# Nanobody design against a Deinococcus glyoxalase-related protein

The target is a glyoxalase-related protein domain-containing protein from Deinococcus, possibly a single domain of it.

Target sequence: MNSDPQSVRDVKARARAIHDELKRQGHADVAYGNCLHQVAVQDGYRNWHTYSAKLRADAGLSKVKRTA

Starting nanobody, numbered sequentially along the chain: QVQLVESGGGLVQAGGSLRLSCTASGRTSSILSMAWFRQAPGKERDRVSAILWFGSSTWYHDSVKGRFTISRDNAKNTVYLQMNSLKPEDTAVYYCAALAATPYDGVGSYQYWGQGTQVTVSS

Predicted structure:
């Protein structure tokens, strides 16, 4: 099962939509990872690794806040 | 919002060359791909070339392959179209367009357009 928080899944879905559209527009060589990177940059982060870590940390903080 | 401004059009004799420029401003971090379109009088607007903004992918209409080269300079937010071996059939208004992701509309067809620059190729 996918254990990604919803926030991470939502951003991945944006990247998939971008990837599909760019391929439709004739950019056959575009990699999904490049699209993840671009979504991260659009949202103000250096790269996908940094952005996804932040999204996961926020989801964990939200869980801790609820149980406390 | 992205604003696009073209330059470099003009009158040239067949066999000649021109280089078009298109500079983007505003929310340029949303740009995914830039393209050049052209429209001759009485004809539909056609895509001439496109370039991926964050990679090396390019696309060319068959009618311009080998004669036109698209390139970009991200530091200047600028895309170029080098047009060589021009033919009278290349006469058109050339438009720069941007494919961008937006928070409200998702990914779609080209959302932002320049005002166009006239290219006229005489024999």
């Amino acid at each position: 099962m996918n254990s990604d928080p919803q926030s991470v899944r939502d951003v991945k879905a944006r990247a998939r939509a971008i990837h599909d559209e760019l391929k439709r527009q004739g950019h056959a060589d575009v990699a999904y990872g490049n699209c993840l990177h671009q979504v991260a940059v659009q949202d103000g982060y250096r790269n996908w690794h940094t952005y996804s870590a932040k999204l996961r940390a926020d989801a964990g903080l939200s869980k801790v806040k609820r149980t406390a | 919002q992205v604003q696009l401004v073209e330059s470099g059009g003009g009158l040239v004799q067949a066999g000649g060359s021109l280089r078009l420029s298109c500079t983007a401003s505003g929310r340029t971090s949303s740009i995914l791909s830039m393209a050049w379109f052209r429209q001759a009088p009485g004809k539909e607007r056609d895509r001439v070339s496109a370039i991926l903004w964050f990679g090396s992918s390019t696309w060319y209409h068959d009618s311009v392959k080998g004669r036109f080269t698209i390139s970009r300079d991200n530091a200047k937010n600028t895309v170029y179209l080098q047009m060589n071996s021009l033919k009278p059939e290349d006469t058109a208004v050339y438009y720069c367009a941007a494919l961008a992701a937006t928070p409200y509309d998702g990914v779609g067809s080209y959302q932002y357009w320049g005002q166009g620059t006239q290219v006229t190729v005489s024999s």

Every structure and outcome here is a computed prediction, not a laboratory measurement.

## 1. I51Q

The binder with I51Q is predicted to be a stronger hit than the starting design. This CDR2 position only grazes target His27, as either isoleucine or glutamine. Elsewhere, binder Trp59 comes to rest on target Gly26, and the backbone of binder Ser29 forms a hydrogen bond to target Gln38, so the benefit is probably indirect. This mutant becomes the template.

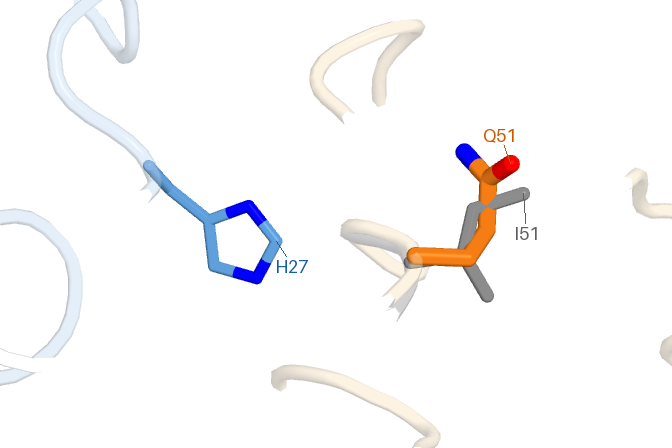
I51Q beside target His27, with the old side chain in gray, the new one in orange and target residues in blue. Each close-up shows one of several predicted models, with close polar atoms joined by dashes; the text goes by what most predictions agree on, which may be fewer bonds.

## 2. Y104Q, D105Q, G106A

Were the binder to take on Y104Q, D105Q and G106A, the expected result would be an improvement in binding. None of these CDR3 positions holds a steady contact before or after. However, binder Leu99 gains packing on target Glu21, and binder Val107 on target Ala17. The loop may settle differently, though no single replacement can be credited. All three are carried into the template.

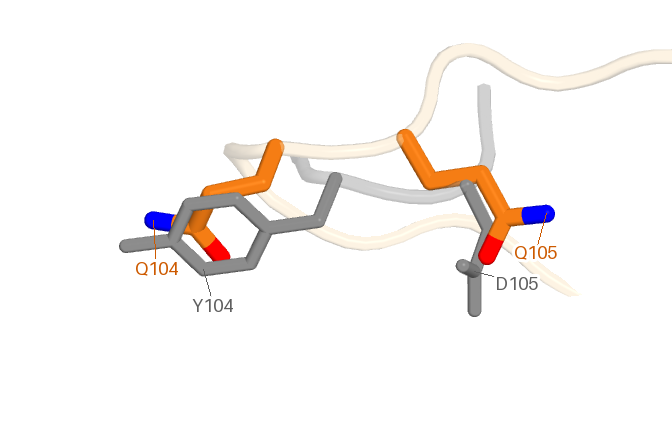
Y104Q and D105Q, with no target residue close enough to draw.

## 3. V107S

With V107S on the binder, predicted affinity falls far below the template's. Val107 in CDR3 lies against the helical target residues Ala17, Ile18 and Glu21, whereas the smaller, polar serine makes no lasting contact. Binder Ala101 also loses its packing on target Ile18 and its backbone hydrogen bond to target Gln42. In this template, valine's nonpolar surface appears to hold the loop down. The mutant is dropped.

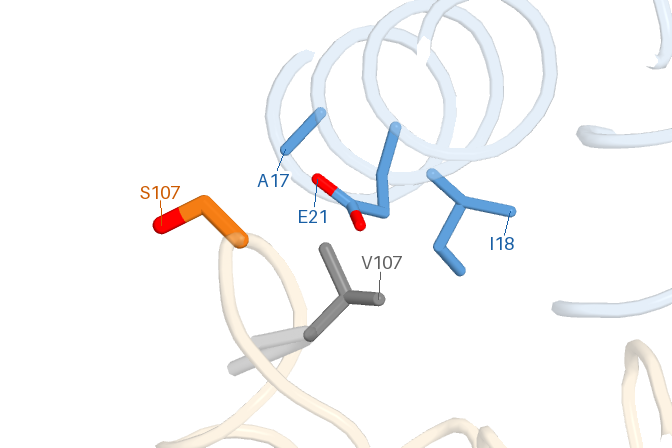
V107S with target Ala17, Ile18 and Glu21.

## 4. T102R

The modelled outcome of T102R is a loss of binding to the target. Thr102 in CDR3 lightly brushes target Arg14 and Gln42. Arginine finds no stable partner, and binder Leu99 comes off target Glu21. A long, positive side chain may be unwelcome near target Arg14. The template is unchanged.

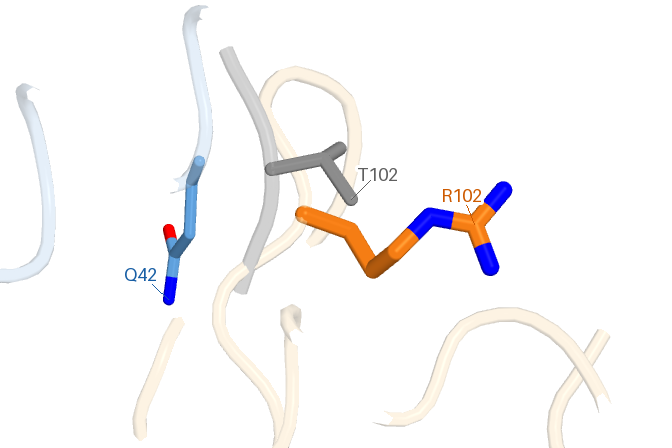
T102R with target Gln42.

## 5. L32G, T102R, V107I

The binder with L32G, T102R and V107I is predicted to be a much weaker hit than the template. It cannot be placed reliably on the target, so its contacts are unknown. Glycine removes the CDR1 leucine that leans on target Ile18, and isoleucine adds bulk where binder Val107 meets the same helix. T102R is already unfavorable alone, but the blame cannot be divided further. None is kept.

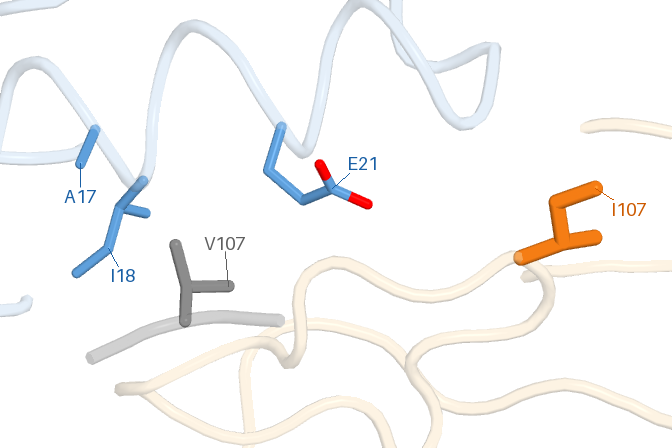
V107I laid onto the earlier design's pose, with target Ala17, Ile18 and Glu21.

## 6. F54T, A101N

With F54T and A101N, the binder is expected to suffer a large loss of binding. No convincing pose emerges. In the template, the CDR2 ring of Phe54 spans target Leu22, Val30, Asn34 and Gln38, a surface that threonine is probably too small to cover. Asparagine also puts a polar group where binder Ala101 meets the nonpolar target Ile18. Either could be responsible, and both are discarded.

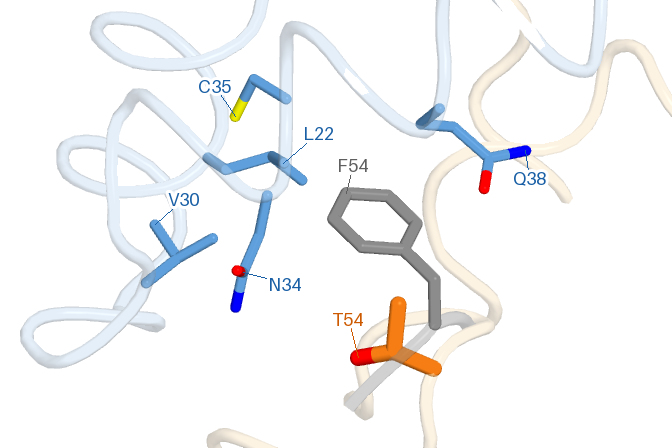
F54T laid onto the earlier design's pose, with target Leu22, Val30, Asn34, Cys35 and Gln38.

## 7. S29F, A100L, V107S

For the mutant carrying S29F, A100L and V107S, computed affinity drops sharply relative to the template. Its placement is too uncertain to read contacts from. Binder Ser29 only skims target Gln38 and Gln42 in the template, and binder Ala100 has no steady partner. The added bulk evidently does not make up for V107S, which alone causes a large predicted loss. The template stays.

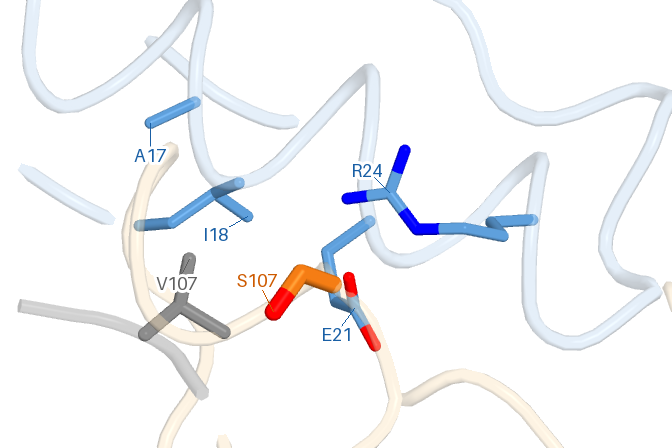
V107S laid onto the earlier design's pose, with target Ala17, Ile18, Glu21 and Arg24.

## 8. F54S, W59S, Y110N

The predicted outcome of F54S, W59S and Y110N is a large loss of binding. The binder shifts on the target, and Ser54 keeps none of the phenylalanine's packing. Binder Ser59 still touches target Gly26 and adds a hydrogen bond to the backbone of target Gln25, while position 110 moves from target Gln25 to Ile18.

CDR1 picks up contacts with target Gln38 and Gln42, but binder Leu52 leaves target Leu22 and binder Ala101 leaves target Ile18. The new contacts seem a poor trade for the lost hydrophobic packing, though no one aromatic ring can be singled out. The mutant is set aside.

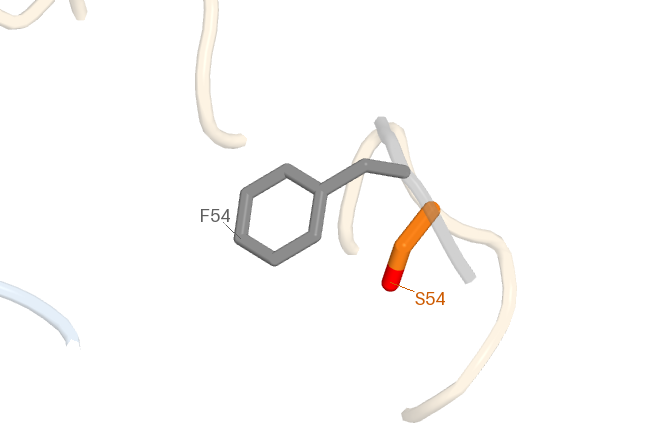
F54S with the old binder laid onto the new pose and no target residue close enough to draw.

## 9. V107S, Y110R

The binder with V107S and Y110R is predicted to be a stronger hit than the template. Ser107 only skirts target Ala17 and Ile18, and Arg110 gives up the tyrosine's packing on target Gln25 without finding a steady partner. Binder Arg47 loses its hydrogen bonds to Gln25, and binder Ala101 comes off target Ile18.

In exchange, binder Leu32 packs against target Gln38, binder Leu99 reaches target Leu22, and binder Ser33 hydrogen-bonds to target Gln25. Since V107S alone is strongly unfavorable on the same template, Y110R reverses the outcome, perhaps by letting the loops reseat. Y110R is not tested by itself. The pair is carried forward as the new template.

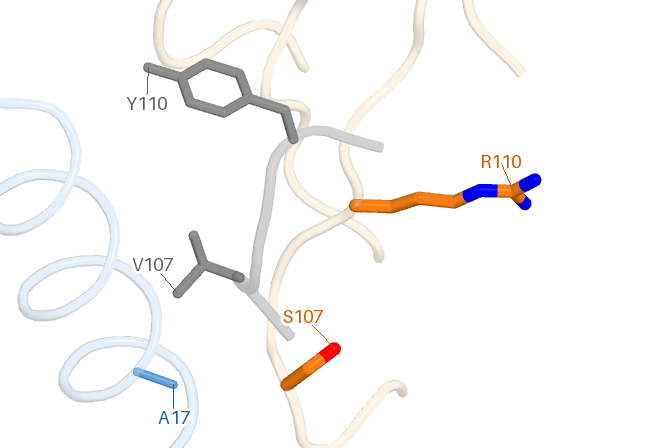
V107S and Y110R with target Ala17, the old binder laid onto the new pose.

## 10. S30Q, S57Q

Were the binder to take on S30Q and S57Q, the modelled result would be a loss of binding. Gln30 in CDR1 packs on target Gln42, which serine only brushes. In CDR2, Ser57 sits against target His27 and hydrogen-bonds to it, but the longer glutamine instead touches target Asp29 and bonds to the backbone of target Asp29 and Val30. Binder Ser33 also loses its bond to target Gln25. The new contacts apparently do not compensate, and neither replacement is kept.

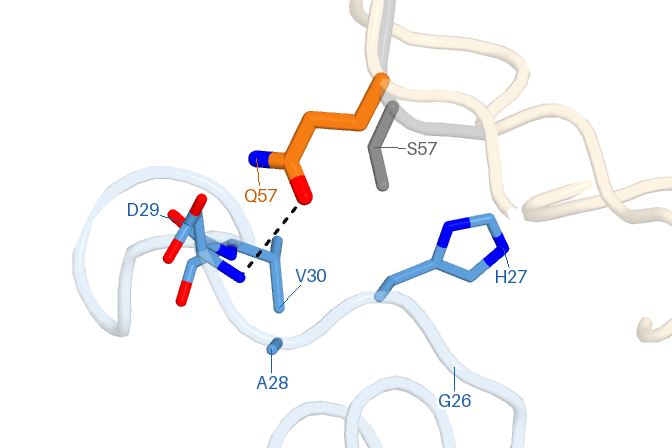
S57Q with target Gly26, His27, Ala28, Asp29 and Val30.

## 11. S57V

With S57V on the binder, predicted affinity is greatly decreased relative to the template. No dependable pose is found. Valine is fairly small, but it is branched and lacks the hydroxyl that can hydrogen-bond to target His27. This lone replacement suggests that the site needs serine's polarity, its compactness or both. The template retains Ser57.

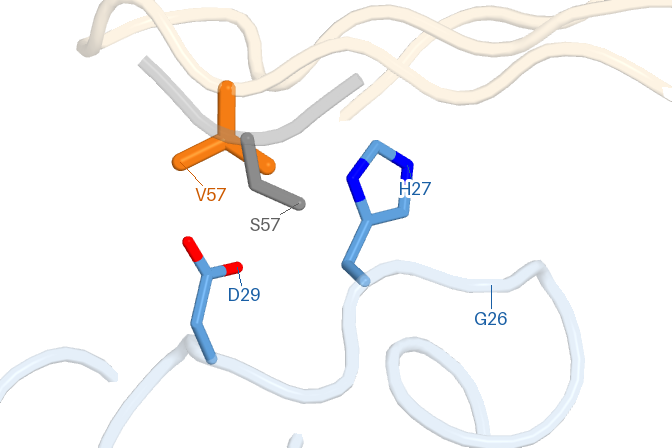
S57V with target Gly26, His27 and Asp29.

## 12. A50H, S57H

The computed outcome of A50H and S57H is a large loss of binding. Binder Ala50 is barely in reach of target Gln25 and His27, whereas His50 packs on His27 and hydrogen-bonds to target Asp29. Binder His57 abandons target His27, bonding to Asp29 and packing there and on target Val30 and Asn34.

The pose moves, costing binder Leu32 its packing on target Gln38 and binder Ser33 its bond to target Gln25. The two rings may push the binder out of register despite their new contacts. Both are dropped.

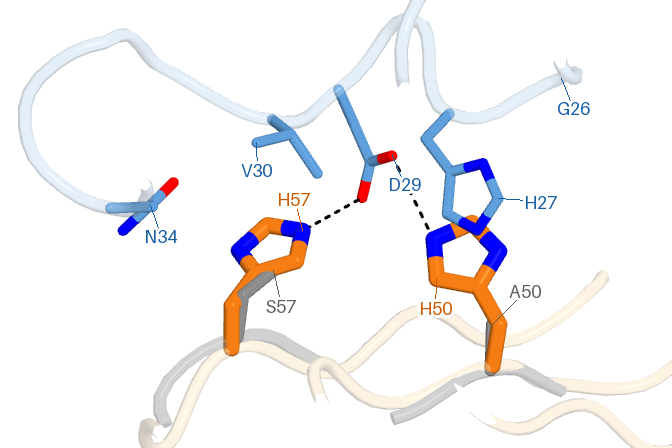
S57H and A50H with target Gly26, His27, Asp29, Val30 and Asn34, the old binder laid onto the new pose.

## 13. S33F, A50H

The binder with S33F and A50H is expected to be a far weaker hit than the template. Its position on the target is unresolved. Ser33 in CDR1 hydrogen-bonds to target Gln25 and His27, which a phenylalanine side chain cannot do, and His50 adds bulk beside the same residues. Crowding and lost hydrogen bonds are both plausible causes. The template stands.

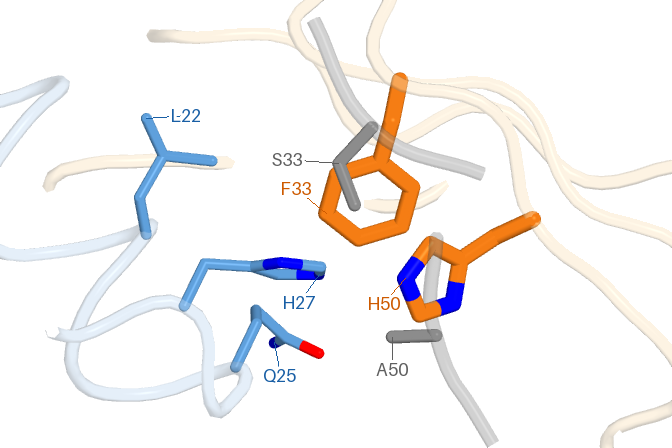
S33F and A50H with target Leu22, Gln25 and His27.

## 14. S29N, S57K

Taking on S29N and S57K is predicted to cost the binder some of its binding. Asn29 preserves the serine's backbone hydrogen bond to target Gln42. Lys57 trades target His27 for packing and a salt bridge with target Asp29. As with glutamine and histidine here, reaching Asp29 seems not to repay leaving His27, although each comes with a second replacement. The mutant is not kept.

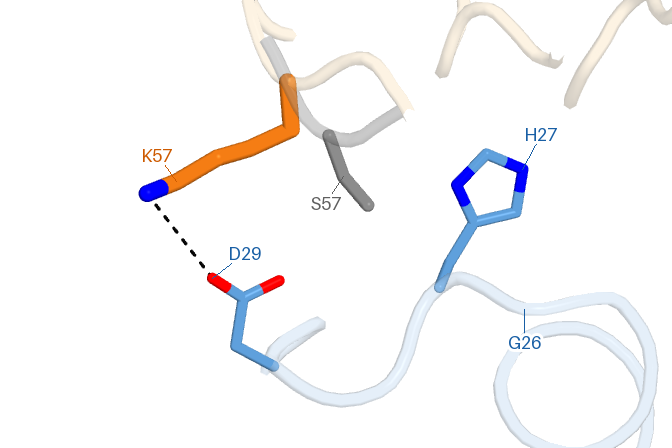
S57K with target Gly26, His27 and Asp29.

## 15. L52G

With L52G on the binder, modelled affinity falls far short of the template's. No trustworthy pose remains. Leu52 in CDR2 rests on target Leu22 and His27, and glycine probably leaves a gap there while making the backbone more flexible. Leucine stays in the template.

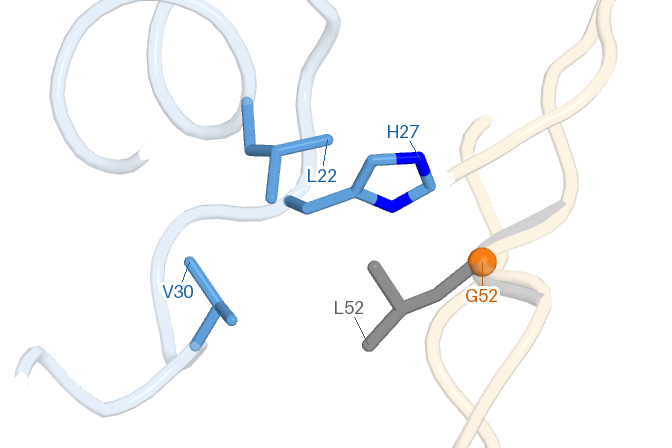
L52G laid onto the earlier design's pose, with target Leu22, His27 and Val30.

## 16. L32G, P103H

The expected outcome of L32G and P103H is a large loss of binding. The mutant cannot be positioned with confidence. Glycine removes binder Leu32's packing on target Ile18 and Gln38. Pro103 only grazes target Arg14 and Asp43, but may stiffen CDR3. Both mutants containing L32G fare badly, which implicates the leucine without isolating it. The template is unchanged.

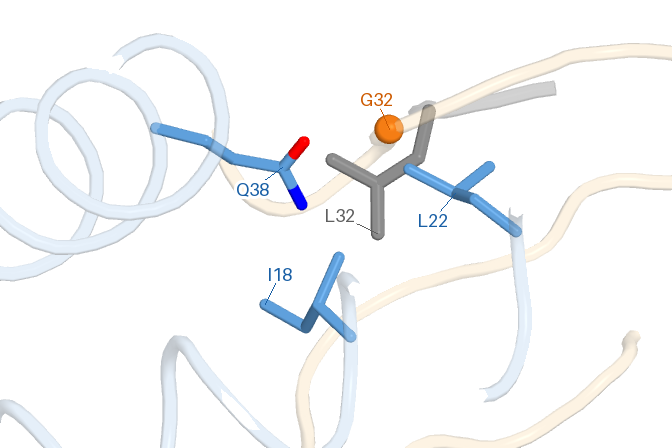
L32G with target Ile18, Leu22 and Gln38.

## 17. L99M

The binder with L99M is predicted to be a comparable hit to the template. Methionine preserves the CDR3 leucine's packing on target Glu21 and Leu22 and extends to target Ile18, while binder Gln111 loses its hydrogen bond to target Gln25. The two effects may cancel. Leu99 is retained.

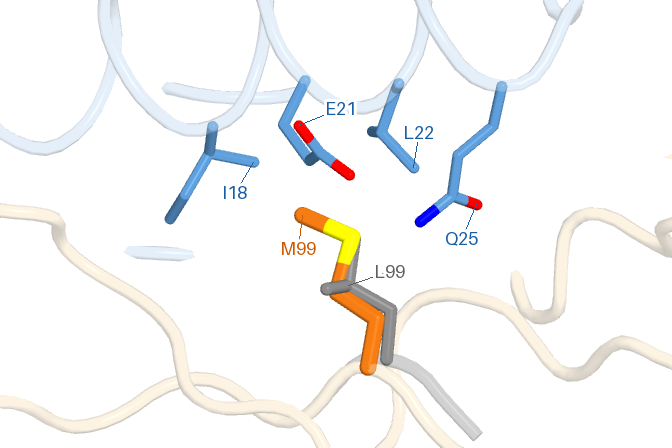
L99M with target Ile18, Glu21, Leu22 and Gln25.

## What the target wants from a binder

The best design is mutant 9, which carries I51Q, Y104Q, D105Q, G106A, V107S and Y110R. It is predicted to bind far better than the starting nanobody, with a confidently modelled interface.

Final sequence: QVQLVESGGGLVQAGGSLRLSCTASGRTSSILSMAWFRQAPGKERDRVSAQLWFGSSTWYHDSVKGRFTISRDNAKNTVYLQMNSLKPEDTAVYYCAALAATPQQASGSRQYWGQGTQVTVSS

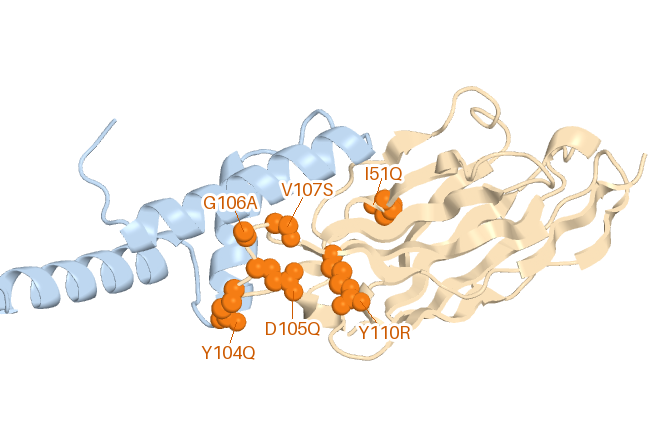
The final complex, with the target in pale blue, the binder in pale orange and the side chains that differ from the start as orange spheres.

The predictions favor sizeable hydrophobic side chains over target Ile18, Leu22 and Val30, supplied by binder Leu32, Leu52, Phe54 and Leu99. The evidence is most direct for Leu52, and methionine is tolerated at position 99. Around target Gln25 and His27, they favor small hydrogen-bonding residues, namely binder Ser33 and Ser57. At the edges, binder Trp59 covers target Gly26, Gln111 bonds to target Gln25, and Arg27 and the Ser29 backbone bond to target Gln42.

The predictions argue against shrinking the hydrophobic anchors, adding bulk at binder positions 33, 50 or 57, trading target His27 for Asp29, and placing arginine at binder position 102. The predicted gains come from replacements that themselves make little or no target contact, and context matters: serine at binder position 107 is favored only alongside Arg110.